Interface mutations in a minibinder against type III pantothenate kinase

The starting design was a helical minibinder of 71 residues, modelled with its first and third helices against a helix of type III pantothenate kinase from Alkalimarinus. All structures and binding outcomes described here were computational predictions, not measurements.

Target sequence: MNLQIDAGNSFLKWRVLDGSKVVCRGRESTSAQQLMSDVDVWSEIQAVAISSVASEQVDGRLRDLFRVKLPDIEPVFASSEAFYGAVTNGYDNPRQLGVDRWLAIIASYSLCRESCFVVDCGSAITIDVVDGEGRHQGGYILPGLELMKQGLSSGTKKVEFESIELDSVQYGVNTTECVNGGAYFALLSVFEGLHARMKKEQIKRVIVTGGDGARVSGLLDFVEYHPDLVFEGLSLVTKGVK

Starting design: SEREELEAMLLRLVDLVYDGGPSDFEEIMRLGRRIMERIEELGPAAERFKELVERLLRQARKKHRAALAAQ

On binder helix 1, Glu7, Leu10 and Leu11 covered the target's Val68 and Lys69, while Val14, Asp15 and Tyr18 lay along the target stretch from Gln57 to Asp64. From helix 3, Leu52 and Arg55 faced target Asp64 and Arg67, and binder Arg48 reached target Pro71 and Asp72. Each trial mutated the best design so far, termed the template.

Trial 1 introduced L11S/D15V into helix 1, where Leu11 packed against target Val68 and Lys69 and Asp15 formed a salt bridge with target Arg61. Predicted binding fell far behind that of the template. The variant could not be placed reliably, possibly because it gave up a hydrophobic contact and a charge pair together.

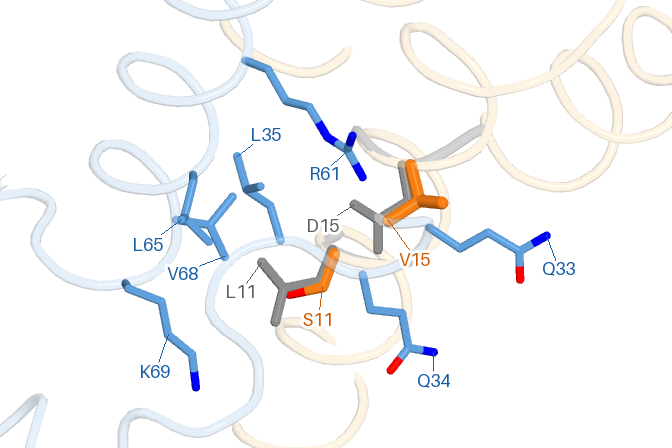
L11S/D15V overlaid on the template pose, with old side chains gray, new ones orange and target residues, including Arg61, Val68 and Lys69, blue. Each close-up shows one of several predicted models, with close polar atoms joined by dashes; the description keeps to bonds found in a majority of the models.

Trial 2 combined V14I/R48P/F49W. Val14 rested on target Asp64, Arg48 met target Pro71 and paired with Asp72, and Phe49 only grazed target Arg67 and Val68. The predicted verdict was a much improved binder, which became the template. Ile14 stayed on target Asp64, Pro48 made no lasting contact, and Trp49 packed on target Val68 and hydrogen-bonded to the Arg67 backbone. Elsewhere, binder Asp19 gained a salt bridge to target Arg61, Asp15 reached target Gln34, and Glu7 shifted its packing from target Lys69 to Val68. The indole NH, which phenylalanine lacks, may have helped, but no mutation was tested alone.

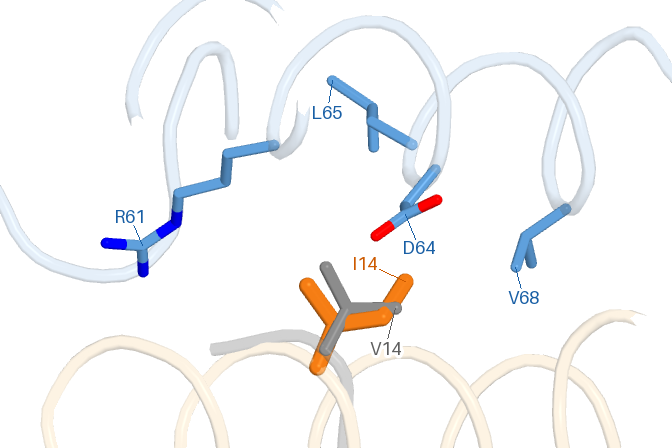
V14I beside target Arg61, Asp64, Leu65 and Val68.

Trial 3 tested L11R/R34K/W49F. Leu11 lay on target Val68, Arg34 in helix 2 had no stable target partner, and Trp49 engaged target Arg67 and Val68. These mutations produced a large loss in predicted binding, and no dependable pose emerged. Since Phe49 had been accommodated in the starting design and R34K was conservative, placing a charge at hydrophobic position 11 was the likeliest cause.

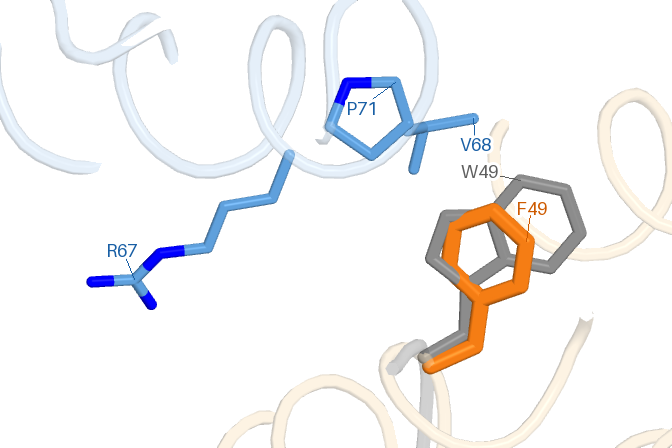
W49F overlaid on the template pose near target Arg67, Val68 and Pro71.

Trial 4 made Y18R/W49L. Tyr18 lay across target Gln57, Gly60, Arg61 and Asp64, hydrogen-bonding to the Gly60 backbone and to Asp64, while Trp49 met target Arg67 and Val68. Computed binding trailed the template's by a wide margin. The binder moved to another site, where Arg18 paired with target Asp228 near the target's like-charged Arg15 and Arg25, and Leu49 touched target Ala214 and Arg215. Losing both aromatic side chains probably spoiled the fit at the original site.

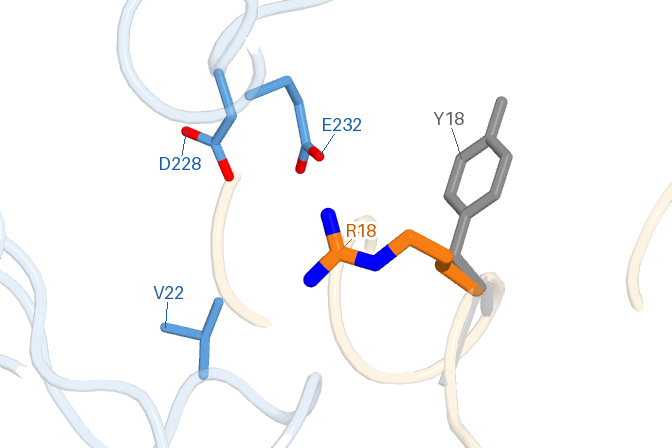
Y18R near target Val22, Asp228 and Glu232, with the template overlaid on the variant's pose.

Trial 5 examined I14V/D15R. Ile14 contacted target Asp64, and Asp15 touched target Gln34 and paired with Arg61. The prediction was a severely impaired binder without a well-defined pose. Valine had been tolerated in the starting design, so repulsion between the new arginine and target Arg61 seemed the better explanation.

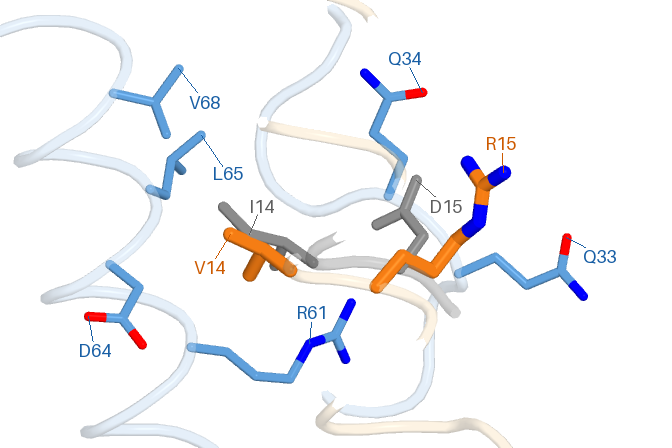
I14V/D15R with target Gln34, Arg61 and Asp64.

Trial 6 introduced D15Y/K62E, replacing the aspartate that met target Gln34 and Arg61 and a helix 3 lysine with no persistent target contact. The pair produced a gain in predicted binding and was carried forward. Tyr15 packed against target Ala32, Gln33 and Arg61, while Glu62 stayed uninvolved. Binder Leu11 now reached target Leu65 and Ile14 reached target Arg61, although Trp49 lost its contacts. A ring spanning the target's loop and helix may have outweighed the lost salt bridge, though K62E could also have contributed.

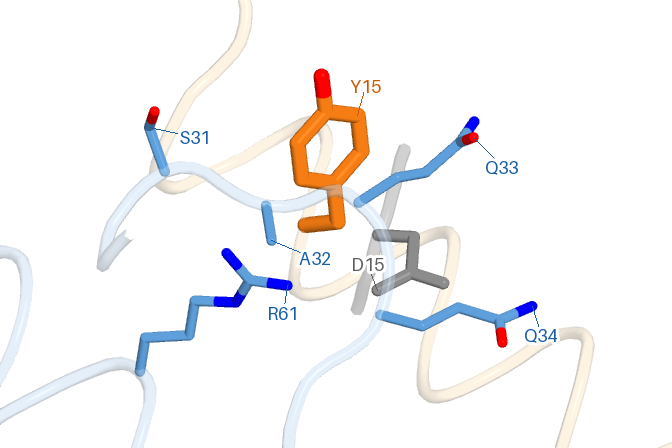
D15Y beside target Ala32, Gln33 and Arg61.

Trial 7 tested Y15D/Y18F/Q59E. Tyr15 bridged the target's loop and Arg61, the Tyr18 hydroxyl bonded to target Gly60 and Asp64, and Gln59 in helix 3 had no steady partner. Modelled binding was far below the template's. Asp15 regained its salt bridge to target Arg61, and Glu59 remained uninvolved. Phe18 kept most of the ring packing but lost the hydroxyl's bonds, and binder Leu11, Ile14 and Leu52 each lost some packing. Changes at either tyrosine could have been responsible.

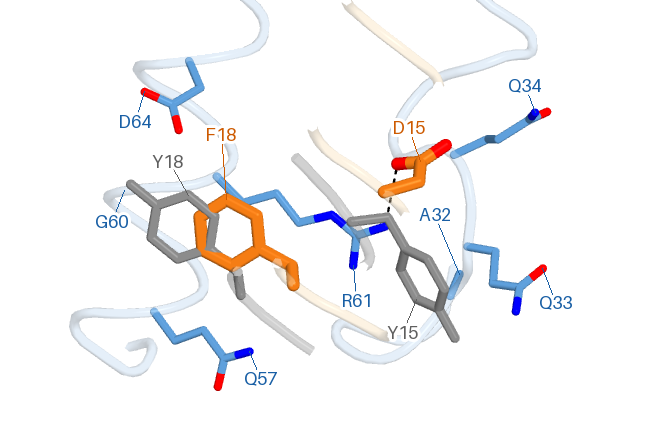
Y15D/Y18F with target Gln33, Gly60, Arg61 and Asp64.

Trial 8 made R12E/L52N/R55L. Arg12 in helix 1 brushed target Gln33, Leu52 packed on target Asp64 and Arg67, and Arg55 formed a salt bridge with that same aspartate. The computed verdict was a much poorer binder, with no reliable placement. Helix 3 had plausibly lost both its nonpolar and its ionic hold on the target.

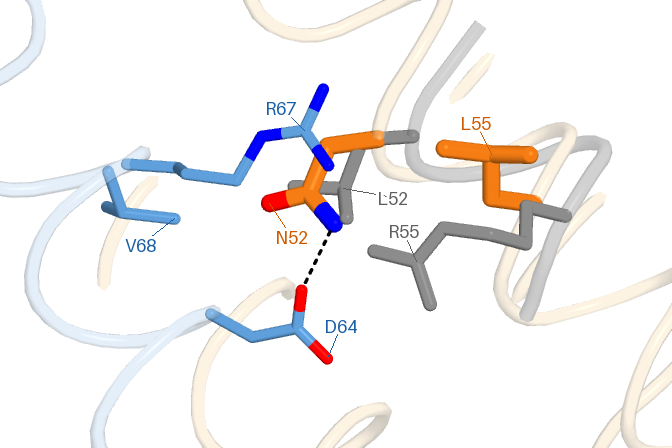
L52N/R55L with target Asp64 and Arg67.

Trial 9 combined Y18L/R55Y, at positions that engaged target Asp64 by a hydrogen bond and a salt bridge, respectively. The mutations caused a steep loss in predicted binding and left the pose uncertain. A leucine side chain cannot hydrogen-bond and tyrosine carries no positive charge, so the target's carboxylate was probably left poorly partnered.

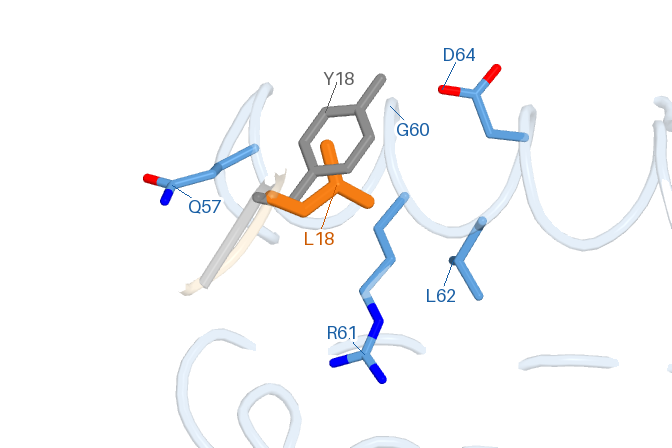
Y18L overlaid on the template pose near target Gln57, Gly60, Arg61 and Asp64.

Trial 10 introduced Y15R/Y18F, changing both tyrosines that packed on target Arg61. Expected binding lagged far behind the template's, and no convincing pose was found. As in trial 5, an arginine at position 15 may have repelled target Arg61, here compounded by removal of the Tyr18 hydroxyl.

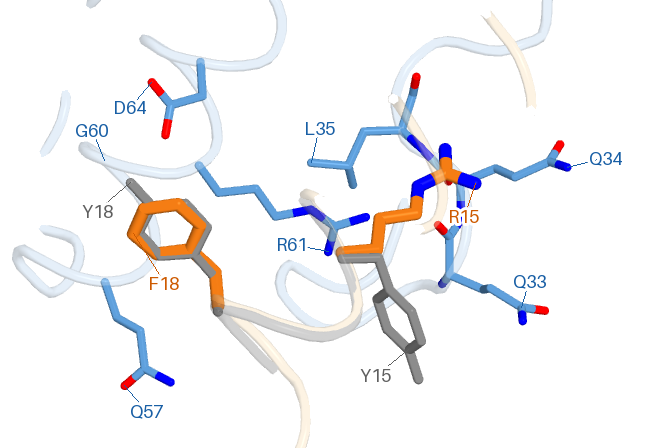
Y15R/Y18F overlaid on the template pose near target Gln33, Arg61 and Asp64.

Trial 11 examined L10Y/R12K/R55K. Leu10 sat on target Val68, Arg12 skimmed target Gln33, and Arg55 paired with target Asp64. The variant was predicted to be a greatly impaired binder, and its placement was unresolved. Tyrosine may have been too bulky at position 10, or lysine a poor substitute for arginine's broad guanidinium group, but there were no contacts to decide the matter.

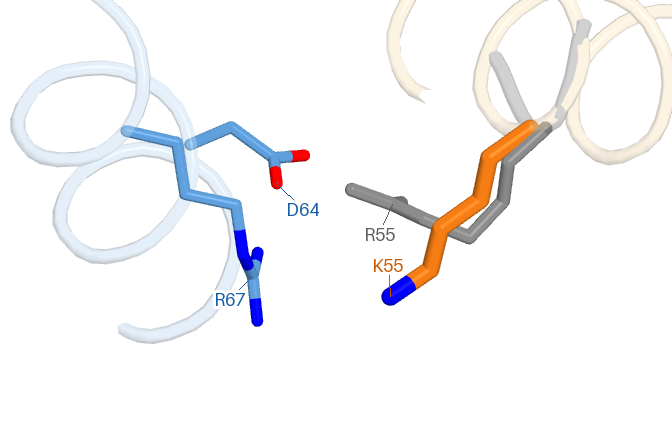
R55K overlaid on the template pose near target Asp64 and Arg67.

Trial 12 restored starting residues through I14V/Y15D. Ile14 had packed on target Arg61 and Asp64, and Tyr15 on target Ala32, Gln33 and Arg61. The reversion produced a loss in predicted binding. Val14 touched only target Asp64, Asp15 paired with target Arg61, and Leu11 lost target Leu65, although Trp49 recovered its contacts. The larger side chains apparently filled this surface better. The drop was smaller than in trial 7, which shared Y15D, suggesting that Y18F had added to the cost there.

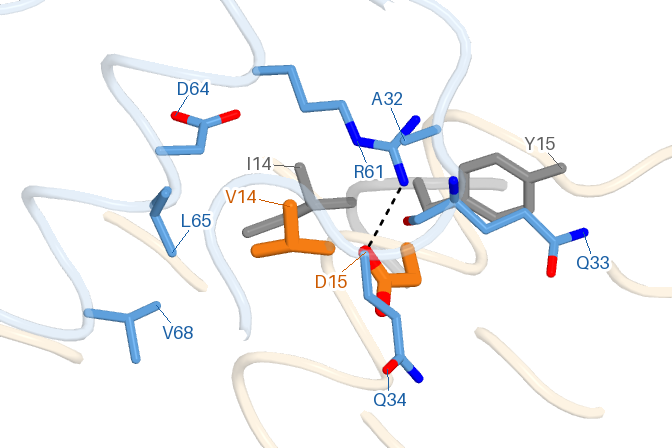
I14V/Y15D with target Ala32, Gln33, Arg61 and Asp64.

Trial 13 tested D19Y/L56R. Asp19 in helix 1 formed a salt bridge with target Arg61, and Leu56 in helix 3 scarcely reached target Asp64. Predicted binding fell far short of the template's. Tyr19 hydrogen-bonded to the backbone of target Thr30 and packed on Ser31 and Arg61, while Arg56 paired with target Asp64. However, binder Tyr18 lost its bond to target Gly60 and its packing on Asp64, and Leu52 left target Arg67. The new contacts seemingly did not repay those they displaced.

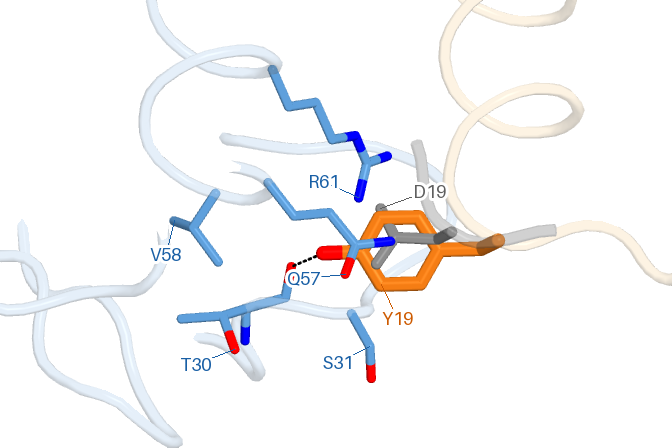
D19Y beside target Thr30, Ser31 and Arg61.

Trial 14 made L11R/Y15D/Y18F. Leu11 covered target Leu65 and Val68, Tyr15 reached the target loop, and Tyr18 bonded to target Gly60 and Asp64. The modelled verdict was a far weaker binder that lacked a settled pose. Trial 7 had retained a pose with the same tyrosine mutations, which again pointed to arginine as unsuited to the nonpolar patch opposite position 11.

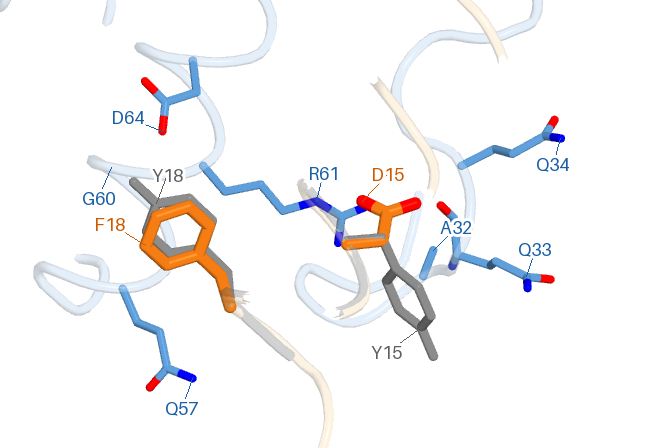
Y15D/Y18F overlaid on the template pose near target Ala32, Gly60, Arg61 and Asp64.

Trial 15 introduced Y15N/Y18H/D19G, replacing the tyrosines and the aspartate that surrounded target Arg61. Together they produced a large loss in computed binding. Asn15 hydrogen-bonded to target Arg61 and the Gln33 backbone, His18 packed on target Gly60 and Arg61 and bonded to Asp64, and Gly19 just grazed target Gln57. Binder Leu11 and Ile14 also lost some packing. Hydrogen bonds from smaller residues apparently could not replace the broad rings and the salt bridge.

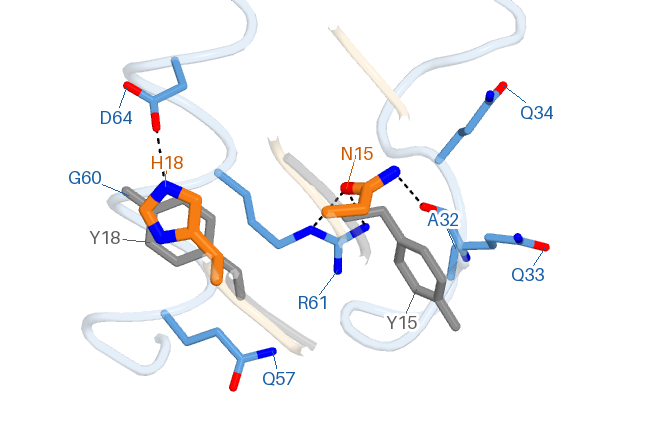
Y15N/Y18H with target Gln33, Gly60, Arg61 and Asp64.

Trial 16 combined L11R/Y18F/R55E. Leu11 lay on target Leu65 and Val68, while Tyr18 and Arg55 both engaged target Asp64. Binding was predicted to trail the template's by far, and no trustworthy pose resulted. Glu55 might have repelled target Asp64, but each of the other mutations was already suspect.

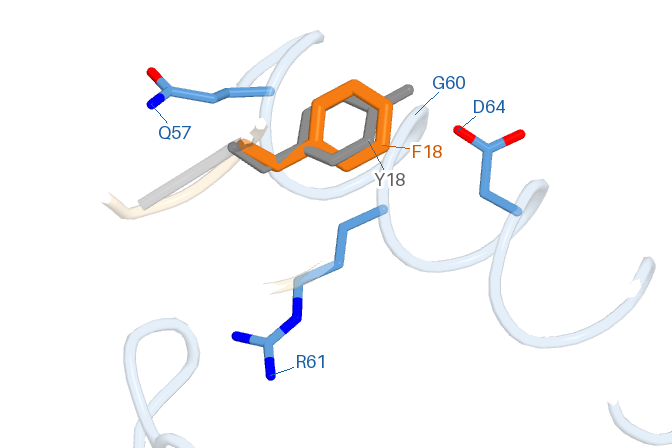
Y18F overlaid on the template pose near target Gln57, Gly60, Arg61 and Asp64.

Trial 17 examined I14H/Y18T. Ile14 packed on target Arg61 and Asp64, and Tyr18 stretched from target Gln57 to Asp64. The prediction was a heavily impaired binder with no clear placement. Threonine was probably too short to stand in for tyrosine, and histidine may have been too polar for isoleucine's place.

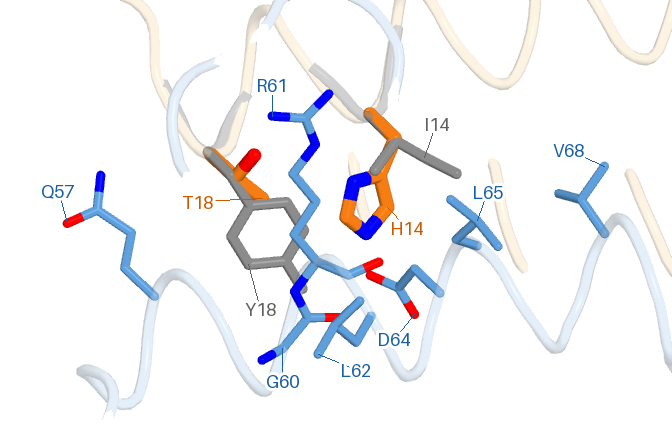
I14H/Y18T overlaid on the template pose near target Gly60, Arg61, Asp64 and Leu65.

The best design was that of trial 6, carrying V14I/D15Y/R48P/F49W/K62E. Its predicted binding far surpassed that of the starting design, and its interface was modelled with confidence.

Final design: SEREELEAMLLRLIYLVYDGGPSDFEEIMRLGRRIMERIEELGPAAEPWKELVERLLRQAREKHRAALAAQ

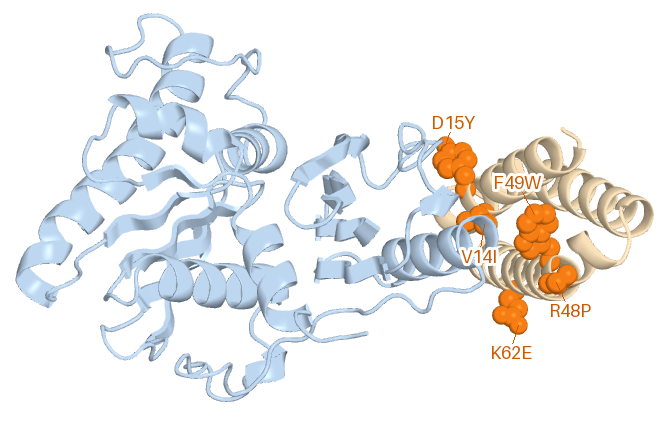
The final complex, with the target pale blue, the binder pale orange and side chains that differ from the start shown as orange spheres.

Because mutations always came in groups, the preferences at single positions remained inferences. The predictions favored an interface carried mainly by binder helix 1, with leucines at 10 and 11 over the target's Leu65 and Val68 patch and the unvaried Glu7 paired with target Lys69. Around target Arg61 they favored isoleucine at 14, a tyrosine at 15 that also reached the neighboring loop, and an acidic residue at 19. Position 18 called for tyrosine, with its ring along the target helix and its hydroxyl bonded to target Gly60 and Asp64. On helix 3, a nonpolar Leu52 and a positive Arg55 completed the cover of target Asp64, whereas Pro48, Trp49 and Glu62 of the binder made no steady contact in the final model. The predictions disfavored combinations that put arginine at 11 or 15, replaced Tyr18 or Arg55 even conservatively, or gained peripheral contacts at the expense of those around target Arg61 and Asp64.